Engineer: The target is a DUF1934 domain-containing protein from Ligilactobacillus faecis. Its sequence is: MVVKAQEVTITLKTIQTQANDVEEYDLETKGELFQKGETLYLRYEEELEGQTVKTTFKIKDEQLLLTRRERALSSSLDLRPGQLTTTRYQTQYGALYLEVNCLKYTFKRVDEKTGQLKATYELSNGQEILGKYKLRLQFKA

The binder is a nanobody, numbered sequentially along its chain, and it starts as: QVQLQESGGGLVQAGGSLRLSCAASGSIGRADVGGWYRQAPGKQREFVAISLLGQTDYAGSVKGRFTISRDNAKNTVYLQMNSLEPEDTAVYYCNVANLVRSYWGQGTQVTVSA

This is the structural model for those sequences.
């Protein structure tokens, strides 16, 4: 049986702090929500430079895996509270990696079509912190 | 809608240098990723250079000759191209991105004559 995706509005707000500079950026877009086992999927697509770019959030109680796939560049961010993980930016010739330290992570659902994820994390090169982030992701049908 | 605009391309003799710049038409905030790509006639767009929060990588064919950099105060991405070869002839495109959005430039022509 094929699980039918539900259309939702996806709202993301991110606060980035780097060297005392603070930047805020956000996104509001239409996307798809579906559940497979214990994993919730949110995804949306964009048409950029003659290609479809897909962004996917895989959400679990204690993990967010965010992936973005473009023809020339793929990237991933793996947030797991209390664990060091790696973000990866993949090109056709190689990849760049940074360490990810997820300090806070909460995921709450109001119902099957409405929820909110909040996370606080840092990116580092193993020697110094390069950026600090507060992320709020919301979806609603 | 925010767009990126490349500048600094042109015609140069082999062995010469060019510096490409990429600036946004509006506010995009600070992007984690800046990159340069190129497309020669009859070929697919290929990776040239990437900067992720100051960590850099390059295509093997340009490593040591090209340097990507950023000016966070101006929110501008640069590509310094030294020791240019005719094989570097292409349209060069800049890209900036965060985890949820990407922006691409329209491209600037670089032509390297023998």
């Amino acid at each position: 049986m094929v699980v039918k995706a539900q259309e939702v509005t996806i709202t993301l707000k991110t606060i980035q702090t780097q060297a005392n500079d603070v930047e805020e950026y956000d996104l509001e877009t239409k996307g798809e929500l579906f559940q497979k086992g214990e994993t919730l999927y949110l995804r949306y697509e964009e048409e950029l430079e003659g290609q479809t770019v897909k962004t996917t959030f895989k959400i679990k109680d204690e993990q967010l895996l965010l992936t973005r796939r473009e023809r020339a560049l793929s990237s991933s961010l793996d947030l797991r509270p209390g664990q060091l993980t790696t973000t990866r930016y993949q090109t056709q010739y190689g990849a760049l990696y940074l360490e990810v330290n997820c300090l806070k992570y909460t995921f709450k659902r109001v119902d099957e079509k409405t929820g909110q994820l909040k996370a606080t994390y840092e990116l580092s090169n193993g020697q110094e912190i390069l950026g600090k982030y507060k992320l709020r992701l919301q979806f609603k049908a | 809608q925010v767009q990126l605009q490349e500048s600094g391309g042109g015609l140069v003799q082999a062995g010469g240098s060019l510096r490409l710049s990429c600036a946004a038409s509006g506010s995009i905030g600070r992007a984690d990723v800046g990159g340069w790509y190129r497309q020669a006639p009859g070929k697919q767009r290929e990776f040239v250079a990437i900067s992720l929060l100051g960590q850099t990588d390059y295509a093997g064919s340009v490593k040591g000759r090209f340097t990507i950099s950023r000016d966070n105060a101006k929110n501008t991405v640069y590509l310094q191209m030294n020791s240019l070869e005719p094989e570097d002839t292409a349209v060069y495109y800049c890209n900036v991105a965060n985890l949820v959005r990407s922006y691409w430039g329209q491209g600037t022509q670089v032509t390297v004559s023998a």

What is the site like?

Analyst: It is mostly strands, with leucines and tyrosines alongside charged residues such as the target's D21, E23, R68 and E70. The structures and the effect of every mutation come from a computer model, with nothing measured. Each step is compared with the reference, the best design so far.

Engineer: The first step combines L52->I, N98->I and S102->V in the binder. Is weaker binding predicted?

Analyst: Yes, far weaker binding is predicted. In the reference, L52 in CDR2 rests on the target's Y89, L96 and L98. In CDR3, N98 touches target Y25, and S102 hydrogen-bonds to target R68 and E70. Valine cannot make those side-chain bonds, but the variant has no reliable pose, and no single mutation can be blamed.

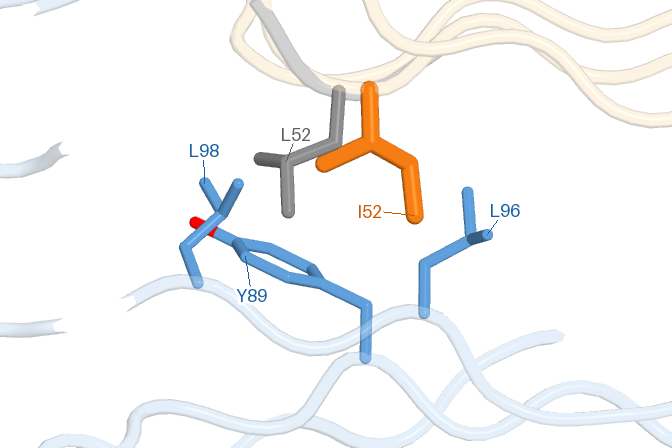
L52->I beside target Y89, L96 and L98, with the old side chain gray, the new one orange and target residues blue. Each close-up shows one of several predicted models, with close polar atoms joined by dashes; the text goes by what most predictions agree on, which may be fewer bonds.

Engineer: Would L99->E strengthen the predicted grip?

Analyst: No, it is predicted to weaken it. This CDR3 leucine lies against the target's L66, L77 and Y89. The model cannot place the variant with confidence, but burying a charge among those nonpolar surfaces would probably be costly.

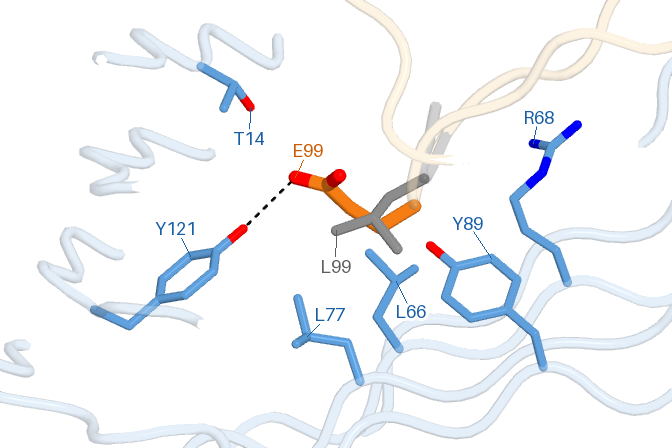
L99->E near target L66, L77 and Y89.

Engineer: With N98->T, V100->I and R101->P together in CDR3, is the binder expected to hold on more tightly?

Analyst: Seemingly not; its predicted grip loosens greatly. Originally N98 meets target Y25, V100 touches target L12 and bonds through its backbone to Y44 and R68, and R101 only grazes the target. No dependable pose emerges, so the three effects cannot be separated.

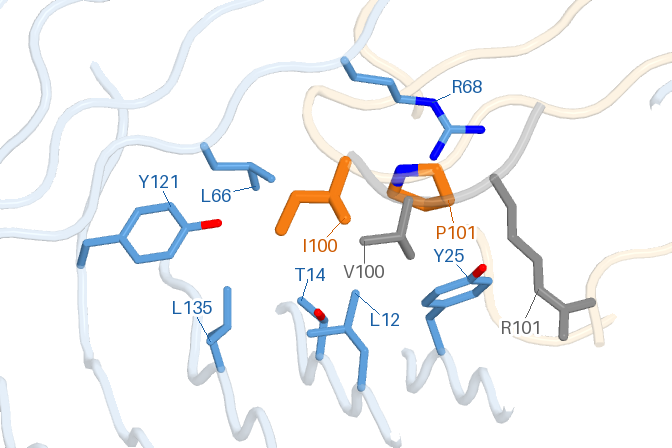
V100->I and R101->P near target L12, Y25 and R68.

Engineer: Label D32->L as a gain, a loss or neutral.

Analyst: A predicted loss. D32 in CDR1 hydrogen-bonds to the target's Q16 and Y133. The variant's placement is uncertain, but leucine cannot accept those bonds, which may be the cost.

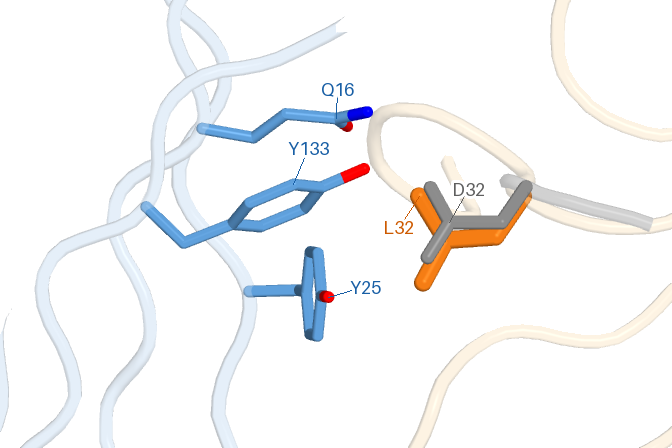
D32->L laid onto the earlier pose, near target Q16 and Y133.

Engineer: Give me a call on S102->N: keep, cut or indifferent?

Analyst: Cut; predicted binding worsens sharply, and no trustworthy pose remains. The serine bonds to both R68 and E70 on the target. Asparagine is polar too, so I infer that the small size or exact reach of the hydroxyl matters.

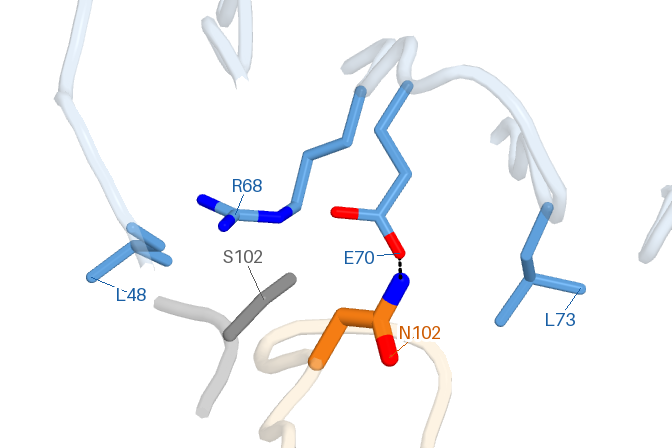
S102->N beside target R68 and E70.

Engineer: Is the variant with R101->P alone predicted to bind less well than the reference?

Analyst: Yes, weaker binding is predicted. The arginine just brushes target D26, L27 and R68, while proline settles against Y25. Despite some new packing elsewhere, the binder's framework gives up contacts: Y37 with target A72, F47 with T91, and the salt bridge from R45 to E49. Proline may bend CDR3 enough to unsettle them.

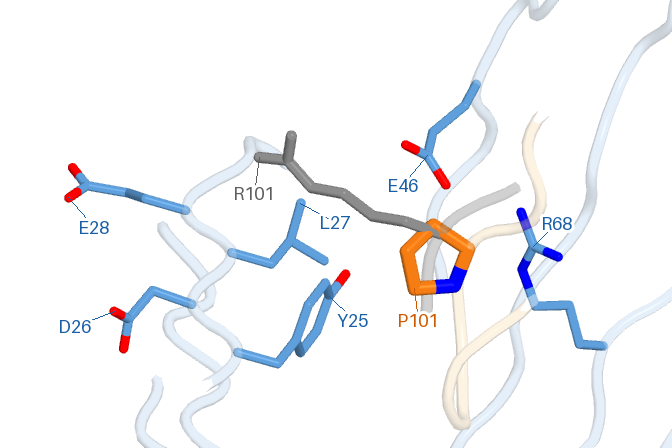
R101->P near target Y25, D26, L27 and R68.

Engineer: Would I50->E in CDR2 tighten the modelled grip?

Analyst: No, it is predicted to weaken it severely. I50 sits against the target's L73, T91 and L96. The variant finds no convincing pose, plausibly because that largely hydrophobic patch offers nothing to offset a carboxylate.

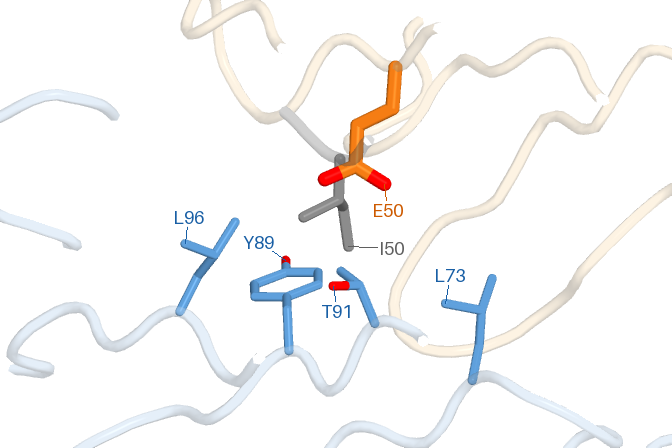
I50->E among target L73, T91 and L96.

Engineer: Is the L99->V variant expected to hold on more tightly?

Analyst: Seemingly not; its modelled grip loosens. Valine keeps the target's L66 and L77 but no longer reaches Y89, and binder R45 loses its salt bridge to target E49. Being nonpolar is apparently not enough here, and contact with Y89 may matter.

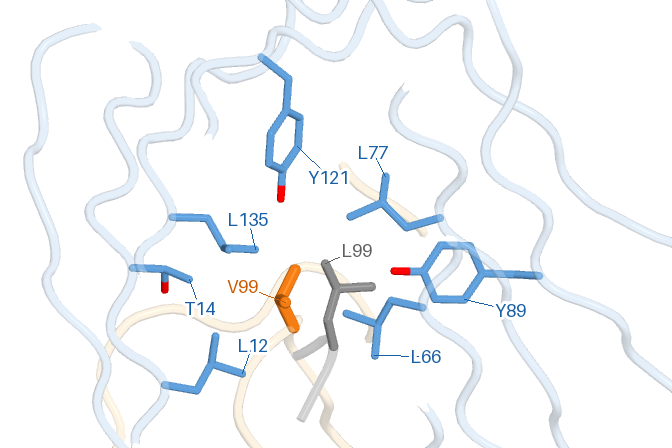
L99->V near target L66, L77 and Y89.

Engineer: Is T56->L a gain, a loss or neutral?

Analyst: Neutral for predicted binding. Either side chain at this CDR2 position only skims target L96, so the extra hydrophobic bulk probably has little to cover. A few contacts change elsewhere, to no net benefit, and T56 stays.

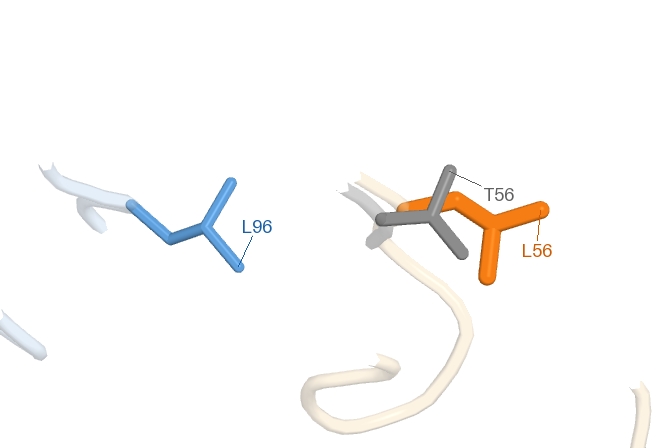
T56->L beside target L96.

Engineer: What is your call on Q55->N?

Analyst: Cut; computed binding worsens. Q55 in CDR2 leans on the target's L98. Asparagine has the same amide on a chain one carbon shorter and may fall short, though the variant's pose is too uncertain to confirm that.

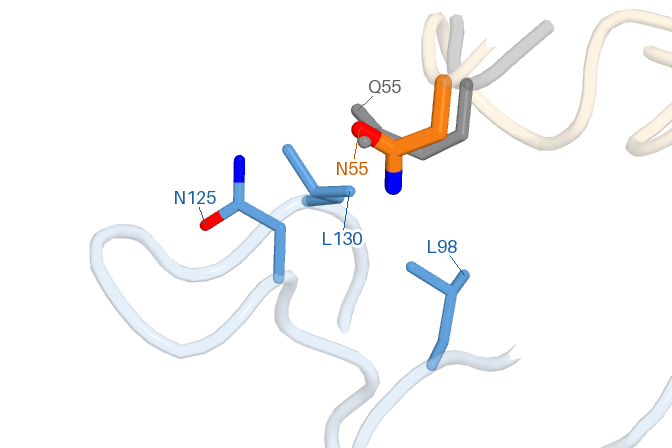
Q55->N near target L98, N125 and L130.

Engineer: Is weaker binding predicted for A31->G in CDR1?

Analyst: No, far better binding is predicted, and this becomes the reference. Alanine has no steady contact, whereas glycine lies lightly against target Q18, Y89, L98, L123 and Y133. The whole pose shifts. Binder R30 trades its salt bridge with target D21 for one with E128, and now bonds to Q18 through its backbone. Framework Q44 gains a hydrogen bond to target R71, while binder D32 loses its bond to Q16. Dropping the methyl group probably lets the loop sit closer or take a shape that alanine resists.

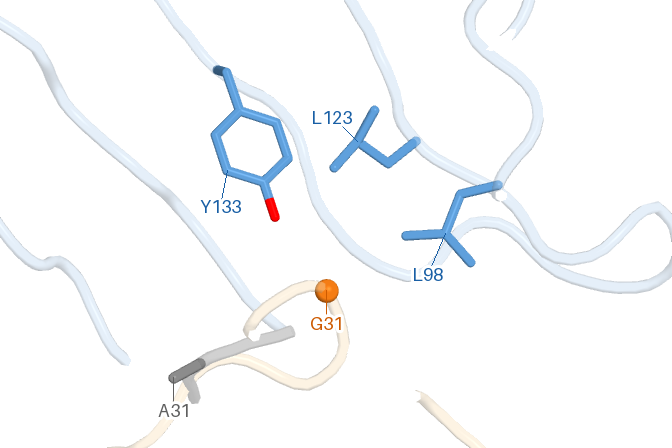
A31->G near target L98, L123 and Y133, with the old binder laid onto the new pose.

Engineer: Would S27->N strengthen the computed grip of that reference?

Analyst: No, predicted binding stays roughly where it is. Both side chains hydrogen-bond from CDR1 to the target's D21, so either seems to serve. The reference keeps serine.

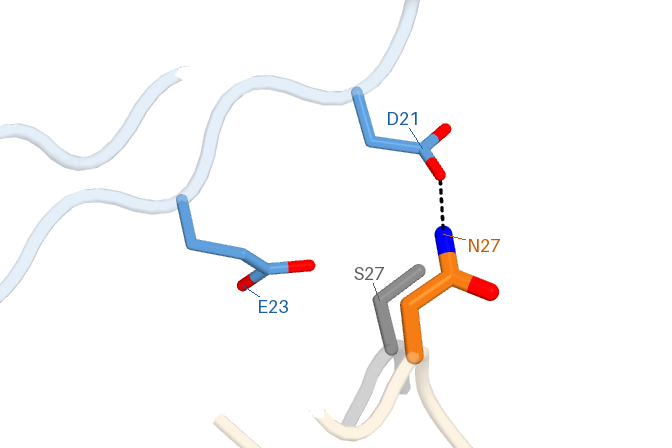
S27->N beside target D21 and E23.

Engineer: With V33->W, also in CDR1, is the binder expected to hold on more tightly?

Analyst: Seemingly not; the predicted grip is much looser. Valine touches target Y89, and tryptophan adds L73, but the pose moves. Binder R30 returns to target D21 and loses its links to Q18 and E128, and binder Q44 lets go of R71. New backbone bonds to target E23 do not compensate. The large ring likely pushes the binder out of the arrangement it reaches with G31.

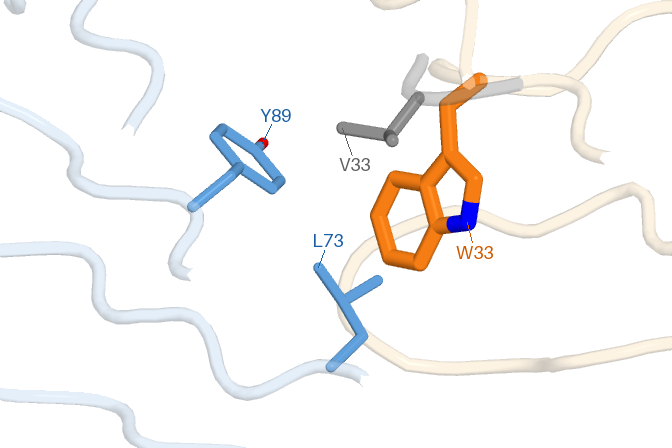
V33->W beside target L73 and Y89.

Engineer: How would you label N98->Q?

Analyst: Neutral in the prediction, so N98 stays. In this pose asparagine makes only glancing contact with target Q16, R68 and Y89. Glutamine also grazes E23, while binder R30 stops packing against target Q18 and binder L99 comes away from S75 and S76. Neither amide is closely engaged, which may be why the extra length matters little.

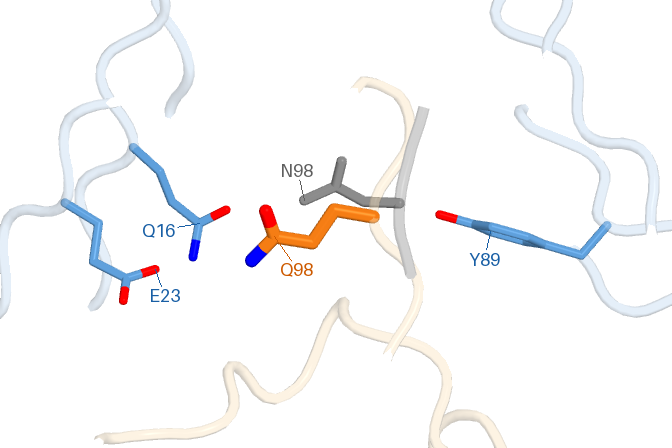
N98->Q near target Q16, E23 and Y89.

Engineer: Give me a call on D57->V, V100->I and R101->K together.

Analyst: Keep; predicted binding improves, and all three enter the reference. In CDR2, D57 touches target Y93 and hydrogen-bonds to T91 and the backbone of G94. Valine exchanges those bonds for nonpolar contact across Y93, G94 and L96. I100 retains the valine's contacts with target L12, T14 and R68 and adds Y25. K101 lies on Y25 as the arginine does, and adds a salt bridge to target E23. Any of these could help, and this step cannot say which.

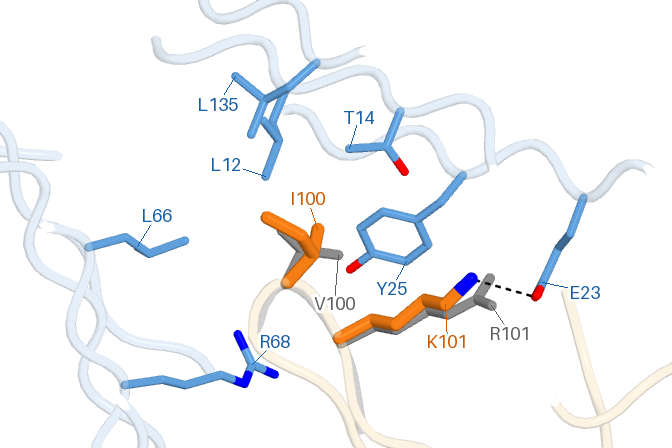
V100->I and R101->K near target T14, E23 and Y25.

Engineer: Is the L99->P variant predicted to bind less well than that reference?

Analyst: No, better binding is predicted, and proline is carried forward. Leucine now covers target S75, S76, L77, T87 and Y89. Proline keeps them all and adds L66, while binder G31 gains a backbone hydrogen bond to Y89. Its ring may hold CDR3 in a suitable shape. Unlike the earlier glutamate it is uncharged, and unlike valine it retains Y89, although those two belong to the starting background.

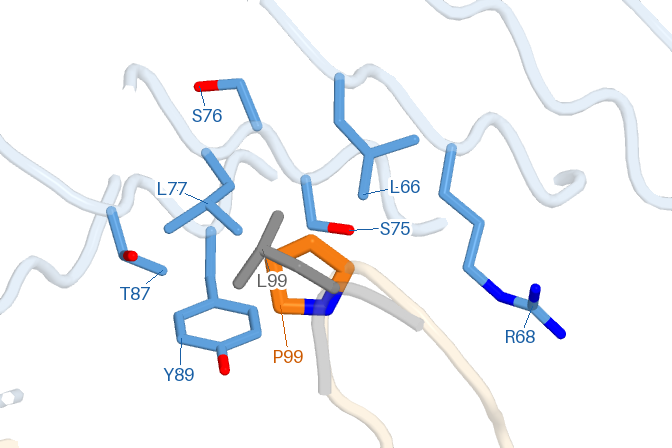
L99->P among target L66, S75, L77 and Y89.

Engineer: Would going back with I100->V strengthen the modelled grip?

Analyst: No, predicted binding is about level, so isoleucine stays. Valine loses target L66 but keeps T14, Y25 and the backbone bond to R68, and a few hydrogen bonds appear elsewhere. This suggests that the earlier triple gain owes more to V57, K101 or both, though P99 has since changed the loop.

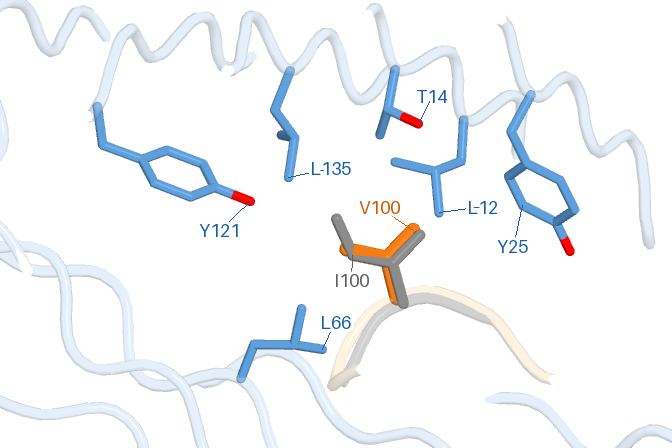
I100->V near target T14, Y25 and L66.

Engineer: Which design comes out best overall?

Analyst: The one carrying A31->G, D57->V, L99->P, V100->I and R101->K. It is predicted to bind far better than the start, with a confidently modelled interface. Its sequence is: QVQLQESGGGLVQAGGSLRLSCAASGSIGRGDVGGWYRQAPGKQREFVAISLLGQTVYAGSVKGRFTISRDNAKNTVYLQMNSLEPEDTAVYYCNVANPIKSYWGQGTQVTVSA

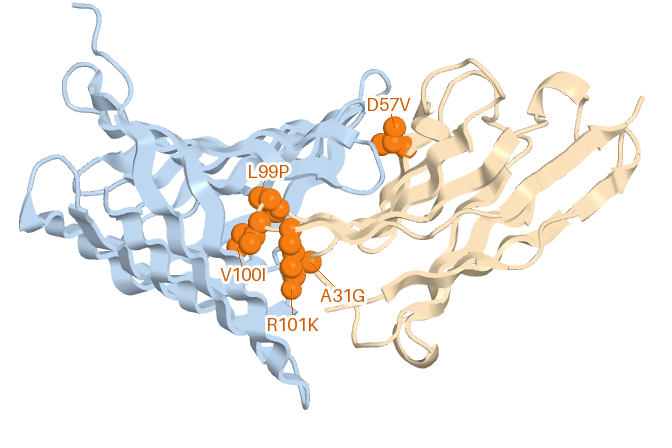
The final complex, with the target pale blue, the binder pale orange and side chains that differ from the start as orange spheres.

Engineer: So what does this target want from a binder?

Analyst: The predictions favor nonpolar side chains at binder positions 50, 52 and 57, covering the target's patch from Y89 to L98, with glutamine over asparagine at 55. In CDR1 they favor glycine at 31 and compact valine at 33, in a pose where R30 reaches target E128. In CDR3 they favor proline at 99 against target L77 and Y89, valine or isoleucine at 100, and serine at 102 to bond with target R68 and E70. Positions 27, 56 and 98 tolerate the single swaps tried, without benefit.

The predictions argue against negative charge at 50 or 99, valine at 99, leucine at 32, a bulky ring at 33, proline at 101 and asparagine at 102.